Client: The site I'm asking about has a tyrosine on a strand, with antibody loops gathered around it. The target is a bacterial DUF4258 domain-containing protein.

Target: MSDKAEPLHTIRALIEQKRYRIRIHAVQHMIKEGFTEDDIVSVMQSGRILENYHEEARCLILGYVTTAASSPTPLHVLCDHSNKDAVDIVTPYIPQKPWWRTETKRGRIQ

Starting antibody Fv: VH: EVKLEESGGGLVQPGGSMKLSCAASGFTENLNFTDWVRQSPEKGLEWVAEILSAMYGYATNYAESVKGRFTISRDDSRSVVYLQMNNLKPEDTGIYYCTGAQLWYWGQGTTLTVSS VL: DIVLTQSPASLAVSLGQRATISCRASESDSSGSKVTVNWFQQKAGQPPKFLIYANSKLVSGVPARFSGSGSGTDFSLIIHPVEEDDTAVYFCQQNSELPLTFGGGTKLEIK

The two are predicted to dock like this:
Amino acid sequence: MSDKAEPLHTIRALIEQKRYRIRIHAVQHMIKEGFTEDDIVSVMQSGRILENYHEEARCLILGYVTTAASSPTPLHVLCDHSNKDAVDIVTPYIPQKPWWRTETKRGRIQ
Amino acid sequence: EVKLEESGGGLVQPGGSMKLSCAASGFTENLNFTDWVRQSPEKGLEWVAEILSAMYGYATNYAESVKGRFTISRDDSRSVVYLQMNNLKPEDTGIYYCTGAQLWYWGQGTTLTVSS
Amino acid sequence: DIVLTQSPASLAVSLGQRATISCRASESDSSGSKVTVNWFQQKAGQPPKFLIYANSKLVSGVPARFSGSGSGTDFSLIIHPVEEDDTAVYFCQQNSELPLTFGGGTKLEIK
């Protein structure tokens, strides 16, 4: 069973060795949404897996970072760990308020 | 600013039950995690349970010492998180803090005393 | 479970001097993964207050005289210069795996 171990420890070992790549879509999110590479790294190191997409060797990790507004900001990081030599940071983003209402996706009043 | 306020603590006999409430107010859209943490002189700070938001299916996790006895739940329409505690033991005595956003926000705590 | 061991248990420091608080993490049973720690301050009669996350990142609004360092299994909280308002118990804490765990605390007194 190739994915029997939790991938987070493998991902964190690579992150600590600076073996990660930030995809162009990730850079676009960083610029648009105002979080940094250091923020992404901190989420990878201390966050927790929310979803594990075993067939694609991808996982979604959640952590919290501080922005200039002094409030903790949730940050999602979708990463690809199919390459044993490096983790790909595919899509980091700040989750949007409407997406937290999962029953309808219509953005019900919270 | 998010504010958390616990209620429901008190004195209970061993084997009894108690339900704690945590009312959240302010900018609560960022509360993807809500955790209960307790504190006692003997054990210090001890994580108890967590519940994730609706986006994550309200997933729950429990410390081994409370698994099967405690149930965490949340009512998003009222912005309240609950901790139902059954079969209470003296070692459950402590101050119970409601926390949010992976321990960034803390309430003032509510005291539970389990004693005959 | 990741056990966090703090030292010293208590510390008395003169105003304006340096306080150094250590936190050592046991290795995880599941991976041997490196641990990342947060630091909290708790004053008498209050809940813990978040100071530092991800080993060394200062929470917004926390004075720059607080700093964190370390990686892997050995971490430090440094307060320099120490001020009277710093009288508190300081805890390290890890989110690297469940269960979340805390160090036993270090009481800082100003002498």

Consultant: Every structure and binding effect I describe is predicted, not measured. Numbering is sequential along each chain. Binder residues carry VH or VL; the others, like that tyrosine, Tyr64, are the target's. The parent is the best design so far.

Client: What affinity change is expected for VH W104M?

Consultant: A large decrease. VH Trp104, in CDR-H3, rests against Tyr64, Thr66 and Pro72, and with methionine no reliable pose emerges. A flexible chain probably cannot replace that broad ring.

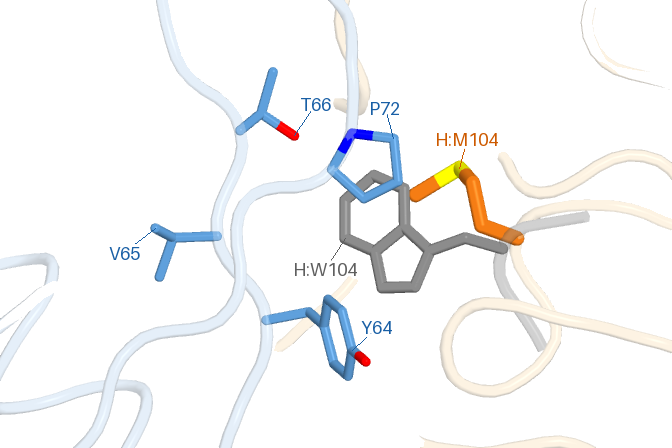
VH W104M overlaid on the parent's pose near Tyr64, Val65, Thr66 and Pro72, with the old side chain gray, the new orange and target residues blue. In every panel, a dashed line is a polar contact in that particular model; a bond that most other predictions lack is treated as absent in the text.

Client: Does VL S33T help or hurt?

Consultant: Neither, by prediction. VL Ser33, in CDR-L1, lies against His9 on a helix; threonine only grazes it.

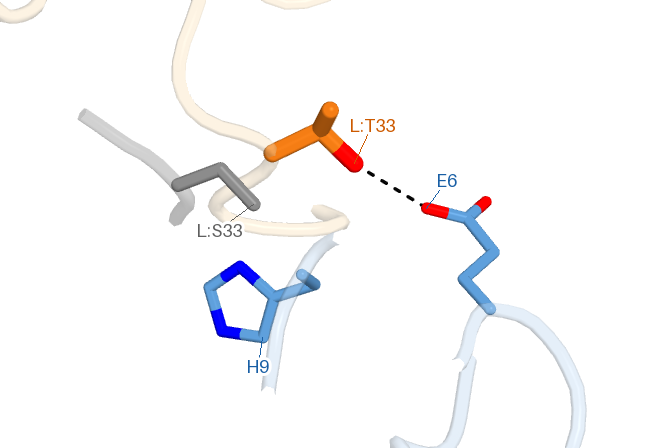
VL S33T near Glu6 and His9.

Client: Does VH N30F give better affinity than the parent has?

Consultant: No, poorer predicted affinity. VH Asn30, in CDR-H1, hydrogen-bonds through its backbone to Tyr64, bonds to Pro72's backbone and touches Pro74. The variant's placement is uncertain, but phenylalanine is bulkier and lacks the amide that probably secures this loop.

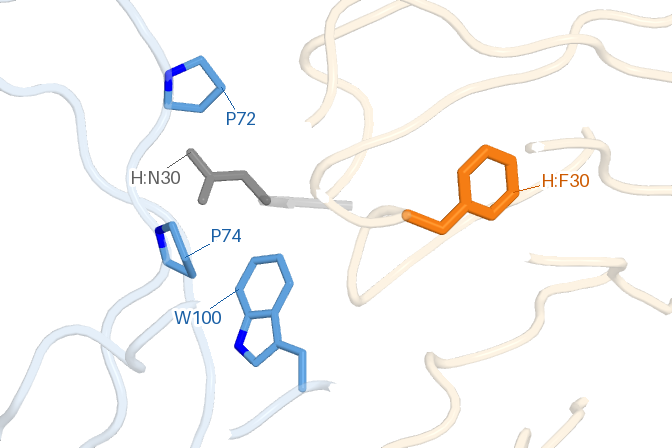
VH N30F overlaid on the parent's pose near Pro72, Pro74 and Trp100.

Client: Following VL S33L, how does binding compare?

Consultant: It is modelled as comparable, although leucine keeps no lasting contact. The serine's contact with His9 seems dispensable.

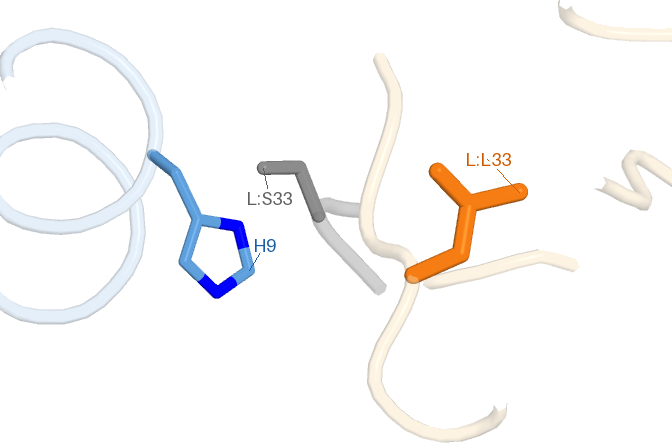
VL S33L near His9.

Client: Tell me whether VH F33W/W104I gains or loses affinity.

Consultant: It loses heavily in the prediction and has no dependable pose. The parent's VH Phe33, in CDR-H1, leans on Arg48 and Leu62. Losing VH Trp104 could suffice to explain this, so the larger ring cannot be judged separately.

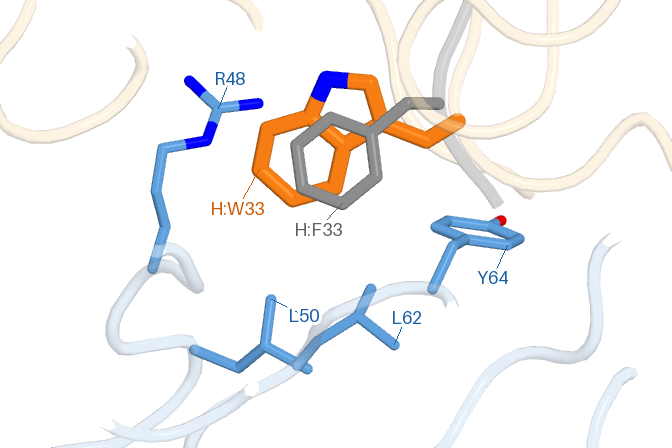
VH F33W overlaid on the parent's pose near Arg48, Leu50, Leu62 and Tyr64.

Client: Would VH E29R hurt the binder's grip?

Consultant: Yes, it is expected to weaken it greatly, leaving the pose unresolved. VH Glu29, in CDR-H1, merely brushes Lys97, so contacts explain little. Reversing the charge beside a lysine may cause repulsion.

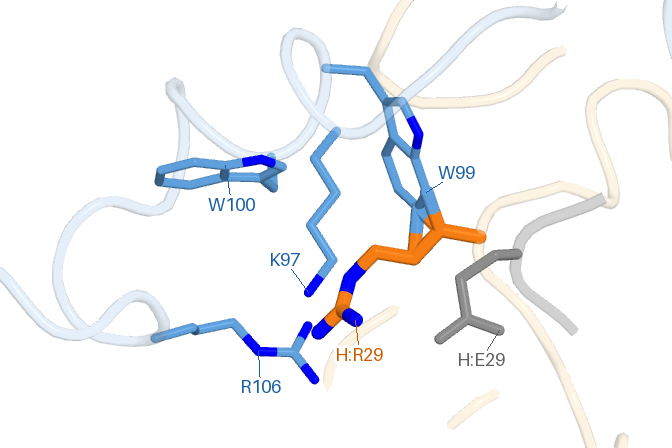
VH E29R near Lys97, Trp99, Trp100 and Arg106.

Client: What change is expected for VH F33M/W104K?

Consultant: A large decrease, with no trustworthy pose. Both rings give way to flexible chains, one bringing charge to the Tyr64 and Pro72 patch. Losing VH Trp104 is again a likely cause, though not isolated here.

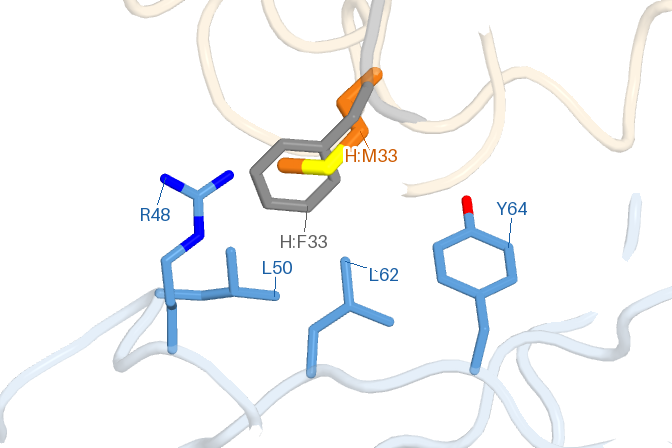
VH F33M overlaid on the parent's pose near Arg48, Leu50, Leu62 and Tyr64.

Client: Does VL K34Y help or hurt?

Consultant: It helps in the prediction, and becomes the parent. VL Lys34, in CDR-L1, contacts only Glu16, whereas tyrosine spans His9, Ala13 and Glu16. VL Ser31 also gains a hydrogen bond from its backbone to His9. Covering this helix face apparently matters more than a positive charge near Glu16.

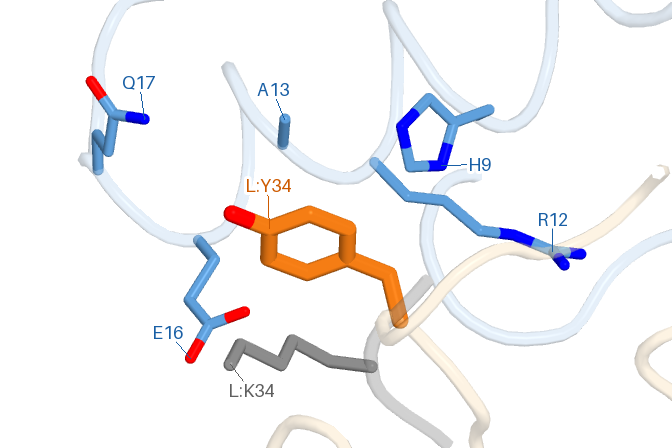
VL K34Y near His9, Arg12, Ala13, Glu16 and Gln17.

Client: Does VL Y53I give better affinity?

Consultant: No, poorer computed affinity. The framework's VL Tyr53 sits against Val65 and hydrogen-bonds to Thr66's backbone. Isoleucine, shorter and without a hydroxyl, just skims Ser42. VL Lys57 also loses Ser42 and VL Ser60 loses Ser70, suggesting the tyrosine steadies its neighbours.

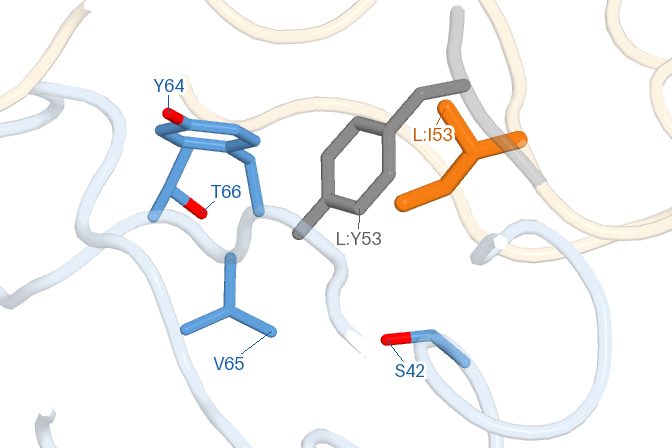
VL Y53I near Ser42, Tyr64, Val65 and Thr66.

Client: Following VL K57R, how does binding compare?

Consultant: It is predicted to be similar. In this parent VL Lys57, in CDR-L2, forms a salt bridge with Asp38 and touches Ser42. Arginine touches both but bonds to Asp38's backbone instead, apparently an even trade.

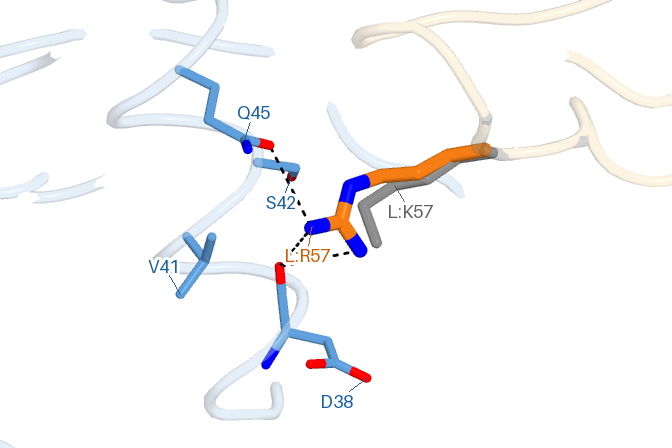
VL K57R near Asp38, Val41, Ser42 and Gln45.

Client: Does VH L31I/VL K57N gain or lose affinity?

Consultant: It loses a great deal of predicted affinity, and no pose is convincing. VH Leu31 hardly reaches Tyr64, but isoleucine's branching might distort CDR-H1. Asparagine cannot keep the Asp38 salt bridge. Either replacement could be responsible.

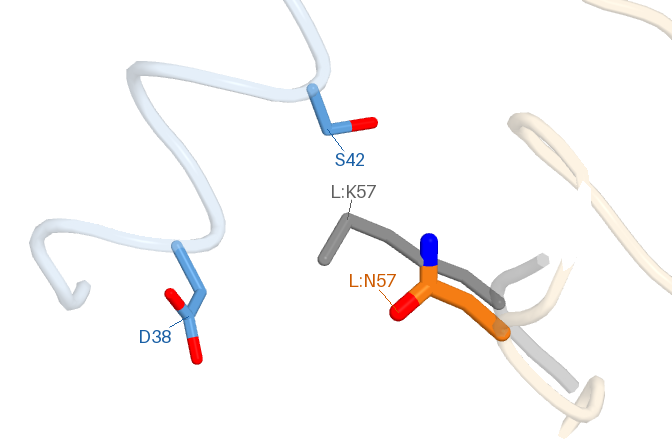
VL K57N near Asp38 and Ser42.

Client: Would VL S30R hurt the grip?

Consultant: No, modelled binding holds steady, so the parent stays. VL Ser30, in CDR-L1, grazes Glu6 and His9. Arginine makes a salt bridge with Glu6, and VL Asn95 gains a hydrogen bond to Ser46's backbone. Exposure to water may make such a charge pair worth little.

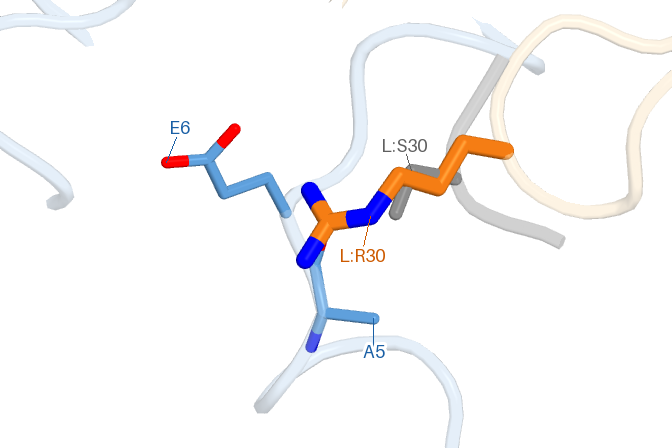
VL S30R near Ala5 and Glu6.

Client: What change is expected for VH N32L?

Consultant: An increase, and it is carried forward. VH Asn32, in CDR-H1, hydrogen-bonds to Tyr64 through both backbone and side chain. Leucine keeps the backbone bond and nestles against Tyr64 and Pro74, while VL Thr36 slips off Gln45. Those two rings probably suit a nonpolar neighbour better than an amide.

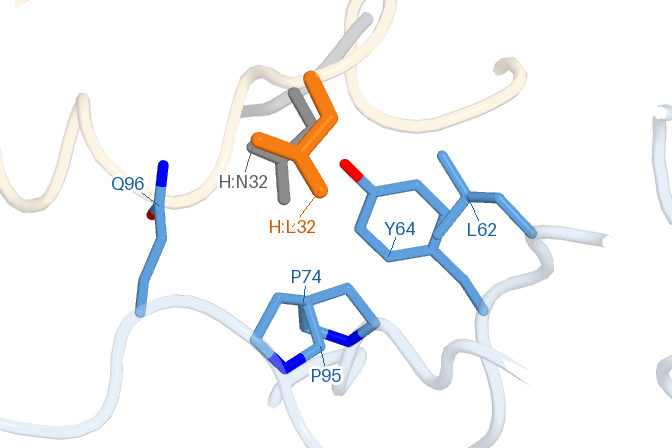
VH N32L near Leu62, Tyr64, Pro74, Pro95 and Gln96.

Client: Does VH E29L help or hurt?

Consultant: It is predicted to hurt. Here the backbone of VH Glu29 bonds to Gln96, while leucine holds no stable contact. VL Tyr34 gains Arg12, but VH Asn30 loses its bonds to Tyr64 and Pro72, and VH Glu1 its bond to Ser71. Since arginine also fares poorly, the glutamate may help position CDR-H1.

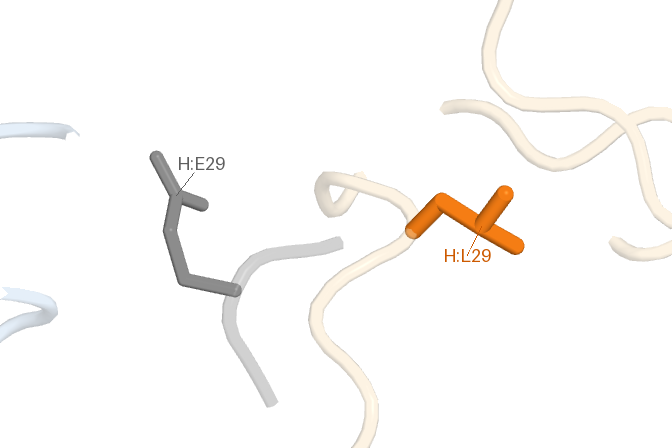
VH E29L, with the parent overlaid on the new pose and no target residue close enough to draw.

Client: Does VH F33L/VL E97Y give better affinity than the parent has?

Consultant: Yes, better predicted affinity, and both are kept. VH Leu33 gives up the phenylalanine's packing on Arg48 and Leu62, only brushing Leu62 and Tyr64. In CDR-L3, VL Glu97 has no persistent contact, while tyrosine lightly touches Leu8, His9 and Arg12.

Elsewhere VL Tyr34 gains Arg12, VL Ser96 takes over the bond to Gln45's backbone from VL Thr36, and that threonine rests against Gln45 instead. The VH Glu1 bond to Ser71 and VL Ser31 bond to His9 disappear. The light chain may settle better, but these contacts don't clearly explain the gain, and neither replacement can be credited alone.

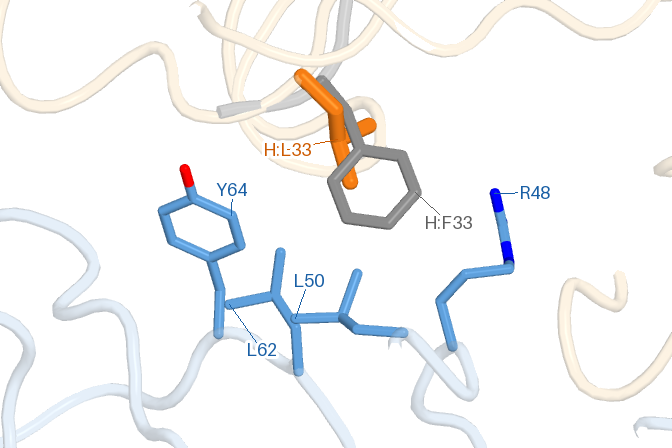
VH F33L near Arg48, Leu50, Leu62 and Tyr64.

Client: Which design is best overall?

Consultant: The one with VH N32L/F33L and VL K34Y/E97Y. It is predicted to bind far better than the start, with moderate confidence in its interface.

Final sequence: VH: EVKLEESGGGLVQPGGSMKLSCAASGFTENLLLTDWVRQSPEKGLEWVAEILSAMYGYATNYAESVKGRFTISRDDSRSVVYLQMNNLKPEDTGIYYCTGAQLWYWGQGTTLTVSS VL: DIVLTQSPASLAVSLGQRATISCRASESDSSGSYVTVNWFQQKAGQPPKFLIYANSKLVSGVPARFSGSGSGTDFSLIIHPVEEDDTAVYFCQQNSYLPLTFGGGTKLEIK

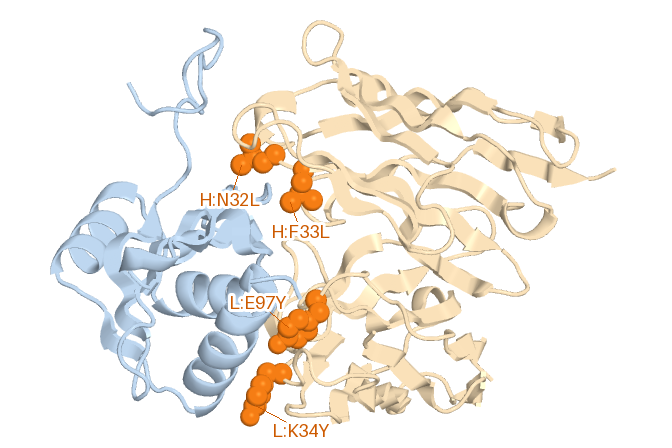
The final complex, with the target pale blue, the binder pale orange and the changed side chains as orange spheres.

Client: So what does this target want from a binder?

Consultant: The predictions favor nonpolar cover around Tyr64, Pro72 and Pro74, from the broad ring of VH Trp104 and from VH Leu32, with the small polar VH Asn30 supplying hydrogen bonds. They favor tyrosine at VL 34 along the helix from His9 to Glu16, and at VL 53 to reach Val65 and Thr66. Lysine or arginine suits VL 57, near Asp38. The VH Glu50 salt bridge to Arg48 and VH Tyr56 against Leu50, Leu62 and His76 persist, though neither is varied.

They argue against trading away VH Trp104 or VL Tyr53, putting a bulky ring at VH 30, or replacing VH Glu29 with a basic or nonpolar residue. The replacements tried at VL 30 and VL 33 offer no predicted gain.